A single arginine lies among the many aromatic side chains of this site on a bacterial protein with an Activator of Hsp90 ATPase homologue 1/2-like C-terminal domain. The binder designed against it was a nanobody. All complexes described here were modelled, and the binding outcomes are predictions drawn from those models, not measurements.

Target sequence: MEKLNIHIKVKAPVKAAWEFYTNPESIQVWNQASSDWCCPFAENDLRVGGKFNHRMESKDGKFGFDFNGEYTTIIKYKSIAYNLSDGREVIVDFIPNKSDTETAIFVNFDPEKVNPIEFQKEGWQAILNSFKFHLEKSHK

Starting nanobody: QVQLVESGGGLVQPRGSLRLSCAASGFTVDSFIMSWYRQAPGKEREMVSTISPGDGTTNYSDSVKGRFTISRDNAKNTVYLHMNSLKPEDTAVYYCNAYKFEYDPWGQGTQVTVSS

Structure prediction before any mutation:
Amino acid sequence: MEKLNIHIKVKAPVKAAWEFYTNPESIQVWNQASSDWCCPFAENDLRVGGKFNHRMESKDGKFGFDFNGEYTTIIKYKSIAYNLSDGREVIVDFIPNKSDTETAIFVNFDPEKVNPIEFQKEGWQAILNSFKFHLEKSHK
Amino acid sequence: QVQLVESGGGLVQPRGSLRLSCAASGFTVDSFIMSWYRQAPGKEREMVSTISPGDGTTNYSDSVKGRFTISRDNAKNTVYLHMNSLKPEDTAVYYCNAYKFEYDPWGQGTQVTVSS
């Protein structure tokens, strides 16, 4: 159906936002939906046809899952598109302000059909909020 | 290992009451969105009720509002669905679900049958 849209604004140049979003070491810092989760390792082959895998786990180690996909579009510093393993498409756009001191990041994604739309937006937004928090902490 | 085990289903007369339990292991129920869904034969699975992590905000589908109550017992790591004023239309397999960003484990379900 229609894609869901979420966004944030980060106080960082677009190049810094892009690099923090895509670097496996950085992904391991920010990729969590709440403070009781972590991403103990990430692989990211950032090219069209390349794959990513983010291992997402509870910090107590009791459970986890893999979040993975395959890239379909990469326009460096501007846009990333990928398909999740179930075929849902995600598009991430990076839009700097005029002075390149702030970057708006828009995520448009295909919803899955079972969970309410609000839950899905909330989960994806929590990841973006974590990204913003860690990027702005590290970019000072 | 993460497990969700539903129990408490059965055969009940119209206007009767039933309490379903969802015992969770491998995670804490107050850290996930916990939900009850149901699926009648030949129909799609539909949301019945949800309880949010932390503050415990609840939501209900229009078809069950005022009749069903979701609750959470953190000490027992269990979520309940208290069903009152049951109708034949409530007949379904009831599933427990936990949701947190792309991770949504499910229980096996418990059958509720409301006889006419």

Residues are numbered sequentially along each chain, not by an antibody scheme. Every mutation was in the binder, and each variant was built on and compared with the current lead, initially the starting nanobody.

## Variant 1: CDR1 and Lys100

CDR1 changed phenylalanine 27 to threonine, serine 31 to asparagine and phenylalanine 32 to leucine, while CDR3 changed lysine 100 to glutamine. Both phenylalanines had rested against target Phe63, and Phe32 also met Trp37. Ser31 had grazed target Asp36, while Lys100 formed a salt bridge with it, hydrogen-bonded to Ser34 and lay against Trp37.

The set was predicted to be very harmful, and no reliable pose emerged. Removing two rings and a charge together probably stripped too much from this edge of the interface.

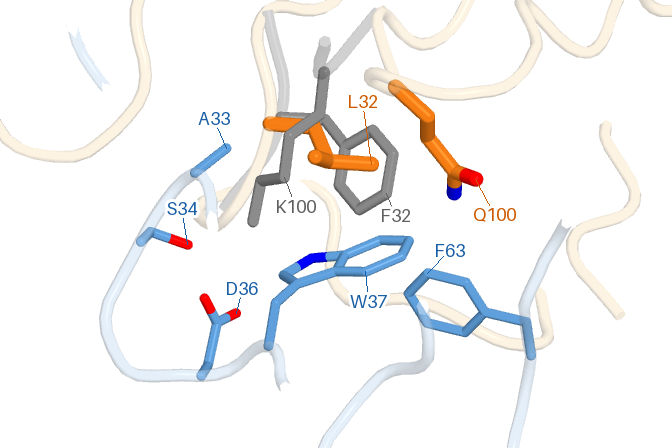
Lysine 100 to glutamine and phenylalanine 32 to leucine, overlaid on the starting pose near target Asp36, Trp37 and Phe63, with old side chains gray, new ones orange and target residues blue. In every panel, a dashed line is a polar contact in that particular model; the text goes by what most predictions agree on, which may be fewer bonds.

## Variant 2: Positions 31, 32, 103 and 104

This variant combined serine 31 to threonine, phenylalanine 32 to leucine, tyrosine 103 to phenylalanine and aspartate 104 to asparagine. In CDR3, Tyr103 had touched target Trp37, Phe63 and Phe65, and Asp104 had hydrogen-bonded to Asn115 while sitting near Glu112.

The combination was predicted to be helpful and became the current lead. Thr31 still grazed target Asp36, Leu32 made no lasting contact, and Phe103 retained Phe63 and Phe65. Asn104 kept the hydrogen bond without placing a negative charge beside Glu112, which may have outweighed the lost packing.

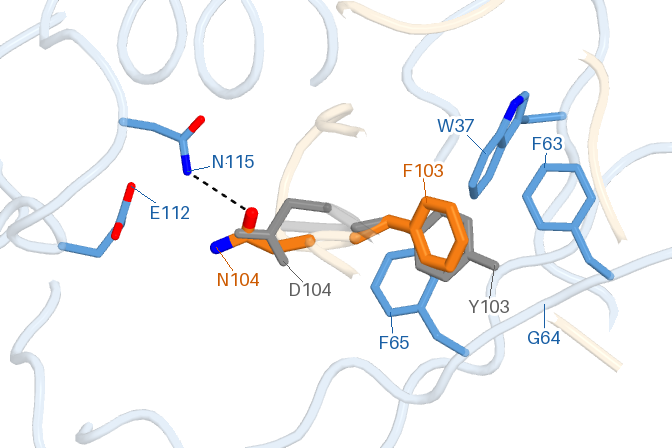
Tyrosine 103 to phenylalanine and aspartate 104 to asparagine, with target Phe63, Phe65, Glu112 and Asn115.

## Variant 3: Positions 28 and 52

Threonine 28 to proline in CDR1 accompanied serine 52 to arginine in CDR2. Neither old residue had held a steady contact.

The pair was predicted to be helpful, and both mutations were carried forward in the current lead. Arg52 reached a helix of the target and formed a salt bridge with Glu122. That was the likelier source of the gain, although Pro28, still clear of the target, may have stiffened its loop.

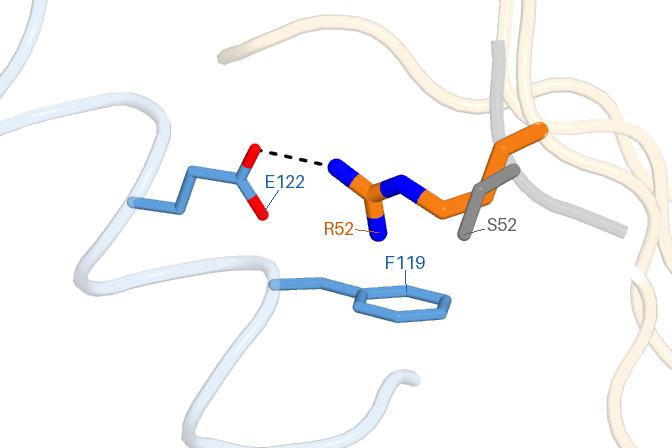
Serine 52 to arginine, with target Phe119 and Glu122.

## Variant 4: The end of CDR3

The mutations were phenylalanine 103 to tyrosine and asparagine 104 to serine, at residues contacting target Phe63 and Phe65, and Asn115, respectively.

They were predicted to be harmless but no improvement, so the lead stayed. Both replacements kept those contacts, suggesting that an aromatic ring followed by a neutral hydrogen-bonding group met the local needs.

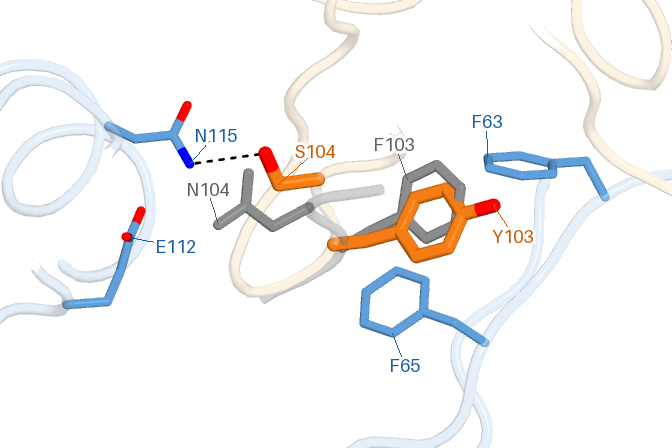
Phenylalanine 103 to tyrosine and asparagine 104 to serine, with target Phe63, Phe65, Glu112 and Asn115.

## Variant 5: Positions 31 and 104

Threonine 31 to serine and asparagine 104 to aspartate restored two starting residues. In the current lead, Thr31 had no steady contact and Asn104 bonded to target Asn115.

This reversal was predicted to be very harmful, leaving no dependable pose. Renewed repulsion from target Glu112 was a plausible cause, though the starting design had docked with the same aspartate.

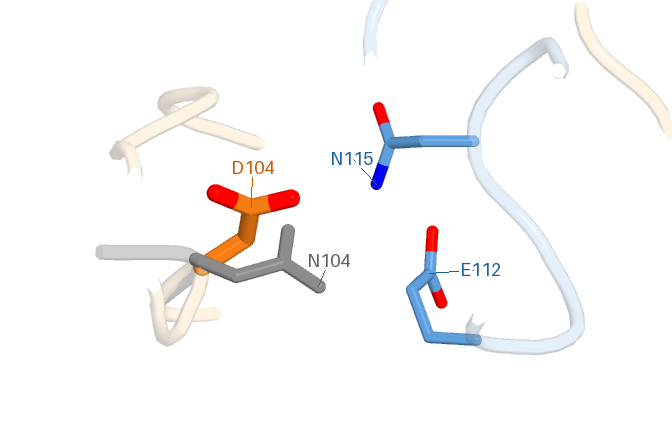
Asparagine 104 to aspartate, overlaid on the lead's pose beside target Glu112 and Asn115.

## Variant 6: The charges of CDR3

CDR3 took lysine 100 to phenylalanine and glutamate 102 to phenylalanine. Lys100 had engaged target Ser34 and Trp37. Glu102 had lain against Phe67, paired with Arg88 and hydrogen-bonded to Trp124.

The exchange was predicted to be harmful. Phe100 packed against target Ala33, Trp37 and Phe65, and Phe102 against Phe67, Leu84, Arg88 and Trp124. The extra nonpolar contact apparently could not repay the lost salt bridge and hydrogen bonds, even in so aromatic a site.

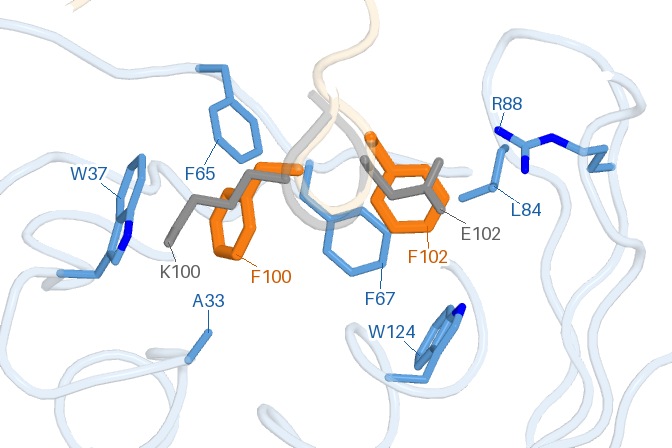
Glutamate 102 to phenylalanine and lysine 100 to phenylalanine, with target Trp37, Phe67, Arg88 and Trp124.

## Variant 7: Phe27 and CDR3

Phenylalanine 27 to glutamate came with lysine 100 to glutamate, phenylalanine 101 to tyrosine and asparagine 104 to valine. Phe101 had nestled among target Met56, Phe67, Gly123, Trp124 and Ile127. The others had contacted Phe63 (from 27), Ser34 and Trp37 (from 100), and Asn115 (from 104).

Together they were predicted to be very harmful, and the complex could not be placed with confidence. Glu100 may have repelled target Asp36, and valine's side chain could not hydrogen-bond, but no single cause was separable.

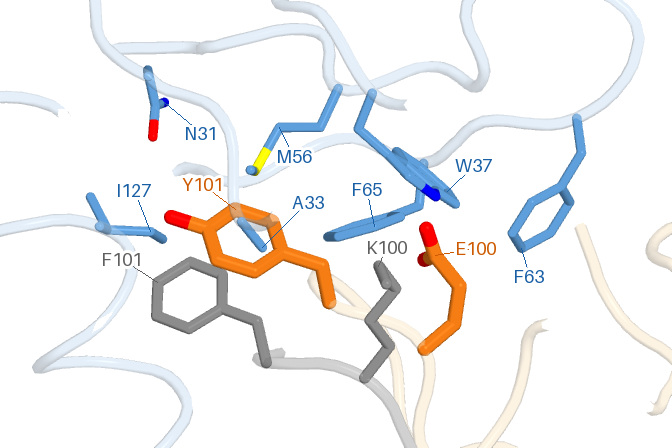
Phenylalanine 101 to tyrosine and lysine 100 to glutamate, overlaid on the lead's pose near target Trp37, Met56 and Ile127.

## Variant 8: All three loops

The mutations were glycine 26 to serine, threonine 50 to asparagine, tyrosine 99 to lysine and phenylalanine 101 to tyrosine. Gly26 had brushed target Phe63, Thr50 had met Phe119, Tyr99 had lain across Asn115, Phe119 and Gln120, and Phe101 had filled its pocket.

The variant was predicted to be very harmful. Ser26 and Asn50 kept their predecessors' contacts. Lys99 gained a salt bridge to target Glu112 but left Phe119 and Gln120, while Tyr101 lost Met56. The new charge pair probably could not replace a ring against the helix, and a hydroxyl may have suited the greasy pocket poorly.

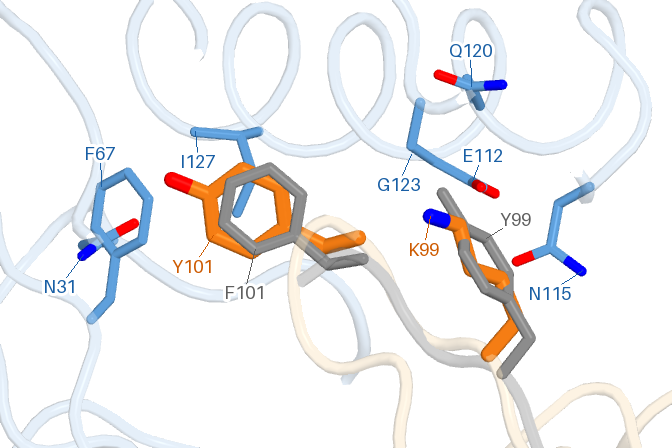
Phenylalanine 101 to tyrosine and tyrosine 99 to lysine, with target Phe67, Glu112, Asn115 and Ile127.

## Variant 9: Positions 50 and 97

Threonine 50 to alanine shortened a side chain resting on target Phe119, and asparagine 97 to aspartate charged one that had only skimmed Asn115.

These were predicted to be very harmful, with no trustworthy pose. Such modest contacts did not explain the size of the loss.

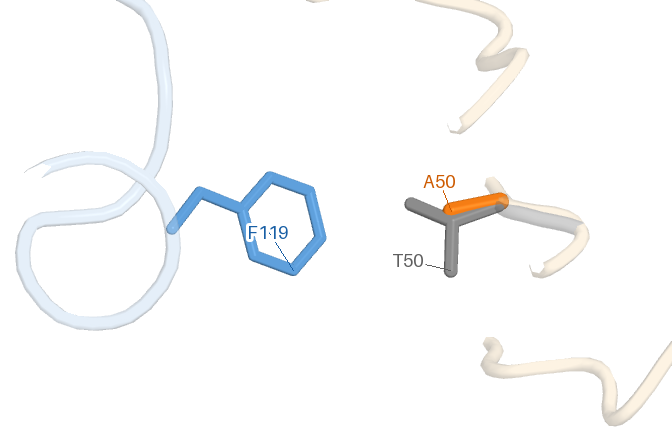
Threonine 50 to alanine, overlaid on the lead's pose beside target Phe119.

## Variant 10: Around target Phe119

Threonine 50 to glutamate and tyrosine 99 to asparagine altered two residues that had shared target Phe119, with Tyr99 also covering Asn115 and Gln120.

The pair was predicted to be very harmful, and no convincing complex formed. A carboxylate and a short amide were probably poor partners for the phenyl ring.

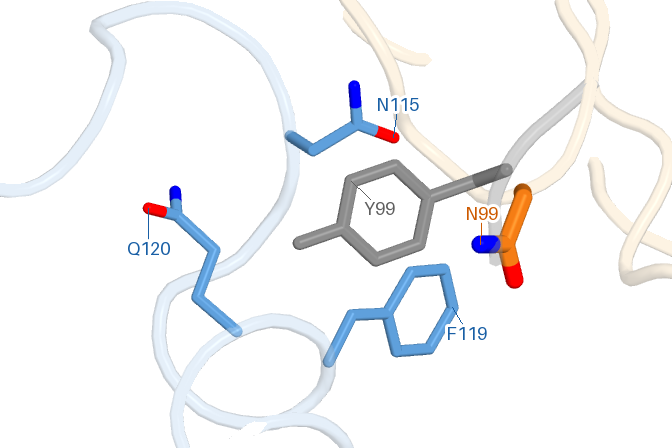
Tyrosine 99 to asparagine, overlaid on the lead's pose with target Asn115, Phe119 and Gln120.

## Variant 11: Thr50 and CDR3

Threonine 50 to tryptophan joined lysine 100 to valine, phenylalanine 101 to valine and asparagine 104 to glutamine. The old residues had touched, in order, target Phe119, Ser34 and Trp37, the pocket around Trp124, and Asn115.

This set was predicted to be very harmful and gave no reliable pose. Valine was probably too small for the pocket, and tryptophan may have crowded Phe119.

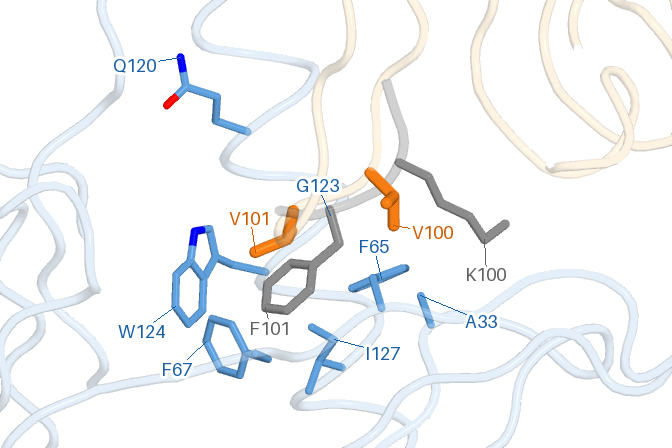
Phenylalanine 101 to valine and lysine 100 to valine, with target Phe65, Phe67, Trp124 and Ile127.

## Variant 12: Positions 30, 31, 103 and 104

Aspartate 30 to serine and threonine 31 to serine changed residues without steady contacts. They came with phenylalanine 103 to tyrosine, against target Phe63 and Phe65, and asparagine 104 to serine, against Asn115.

All four together were predicted to be harmless, without displacing the current lead. The contacts at 103 and 104 survived, and Ser31 grazed target Asp36. Tolerance of Ser31 here pointed to Asp104 as the likelier problem in variant 5.

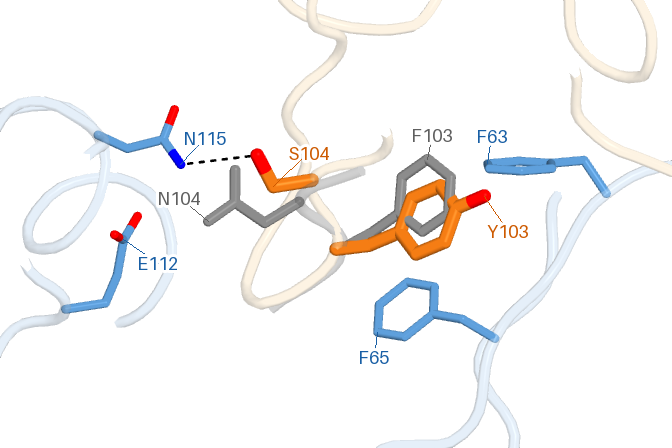
Phenylalanine 103 to tyrosine and asparagine 104 to serine, beside target Phe63, Phe65, Glu112 and Asn115.

## Variant 13: Positions 26 and 102

Glycine 26 to valine, at the fringe of target Phe63, was paired with glutamate 102 to lysine, at the partner of Phe67, Arg88 and Trp124.

The result was predicted to be very harmful. Val26 still only brushed Phe63. Lys102 kept Phe67 but lost the Trp124 hydrogen bond and put a positive charge beside Arg88, while binder Phe101 lost target Met56. Turning attraction into repulsion was the probable cause.

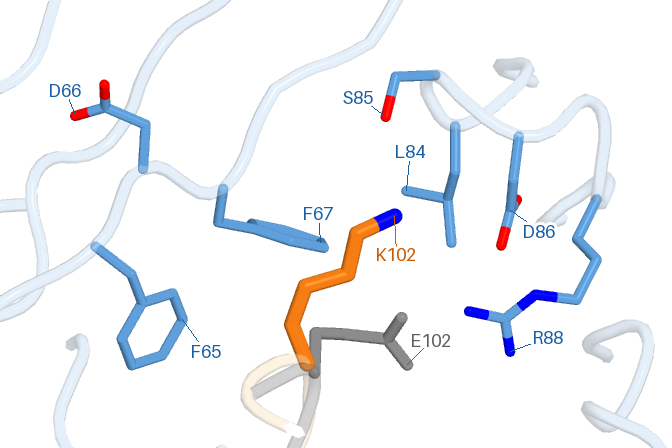
Glutamate 102 to lysine, with target Phe67, Leu84 and Arg88.

## Variant 14: Positions 57 and 103

Threonine 57 to isoleucine changed a CDR2 residue with no steady contact, and phenylalanine 103 to tyrosine changed the ring against target Phe63 and Phe65.

The two were predicted to be harmful. Ile57 stayed clear of the target, while Tyr103 kept Phe65 and traded Phe63 for Trp37. Since Tyr103 had been tolerated alongside Ser104, either its different setting or Ile57 could have been responsible.

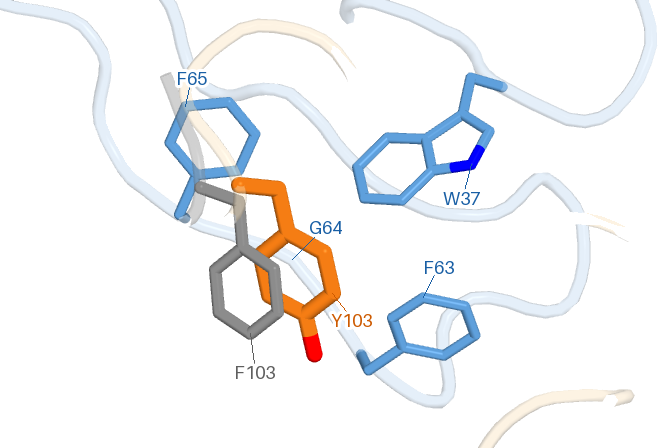
Phenylalanine 103 to tyrosine, with target Trp37, Phe63 and Phe65.

## Variant 15: Three rings and Arg52

This variant carried phenylalanine 27 to tyrosine, arginine 52 to lysine, tyrosine 99 to arginine and phenylalanine 103 to proline. The rings had covered target Phe63, Phe65 and the patch around Phe119, and Arg52 had paired with Glu122.

It was predicted to be very harmful, with no credible pose. Losing both CDR3 rings, and constraining the backbone with proline, probably mattered more than the two conservative swaps.

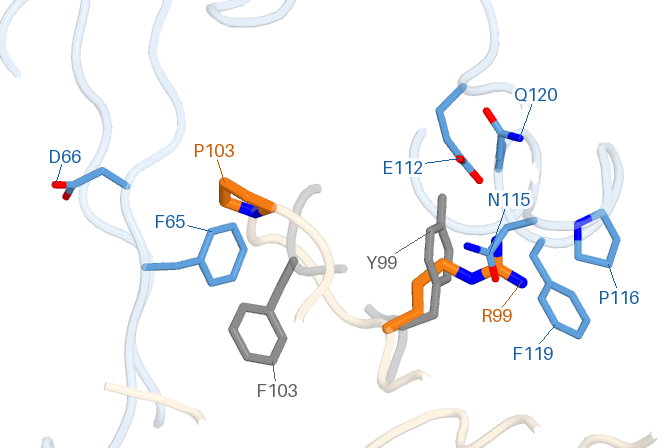
Tyrosine 99 to arginine and phenylalanine 103 to proline, overlaid on the lead's pose near target Phe65, Asn115 and Phe119.

## Variant 16: Three rings and Thr50

Phenylalanine 27 to leucine and phenylalanine 103 to isoleucine replaced partners of target Phe63 and, for 103, Phe65. Threonine 50 to isoleucine and tyrosine 99 to arginine replaced partners of Phe119.

The combination was predicted to be very harmful and left the pose unresolved. Aliphatic groups may not have matched the broad faces of the rings, though Arg99 could equally have been responsible.

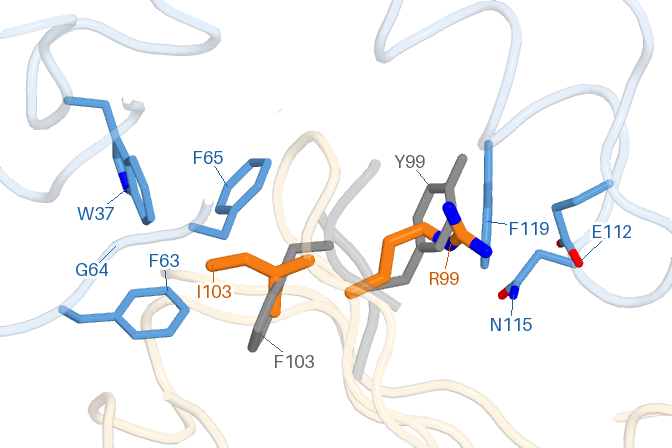
Tyrosine 99 to arginine and phenylalanine 103 to isoleucine, overlaid on the lead's pose near target Phe63, Phe65 and Phe119.

## What the target wants

Variant 3 was the best design, predicted to be far better than the start, with a moderately confident interface. It differed by Pro28, Thr31, Leu32, Arg52, Phe103 and Asn104.

Final nanobody: QVQLVESGGGLVQPRGSLRLSCAASGFPVDTLIMSWYRQAPGKEREMVSTIRPGDGTTNYSDSVKGRFTISRDNAKNTVYLHMNSLKPEDTAVYYCNAYKFEFNPWGQGTQVTVSS

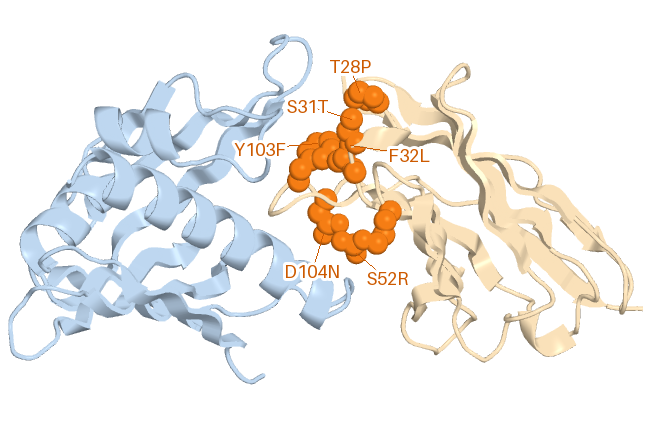
The final complex, with the target pale blue, the binder pale orange and side chains that differ from the start as orange spheres.

The predictions favored an interface carried by CDR3, though no mutation was tested alone. They favored phenylalanine at binder position 101 in the pocket around target Trp124, tyrosine at 99 against Phe119 and Gln120, and aromatic rings at 27 and 103 against Phe63, with 103 also reaching Phe65. Binder Ile33 and Thr50 added packing on target Phe119, and framework Tyr37, Met47 and Trp106 met the target loop from Val114 to Pro116.

Among polar residues, the predictions favored glutamate at 102 for target Arg88 and Trp124, arginine at 52 for Glu122, lysine at 100 for Ser34 and Trp37, and neutral asparagine or serine at 104 for Asn115. They argued against an acid at 104 beside target Glu112, a base at 102 beside Arg88, swapping the CDR3 charges for rings, and giving up the rings at 99, 101 or 103.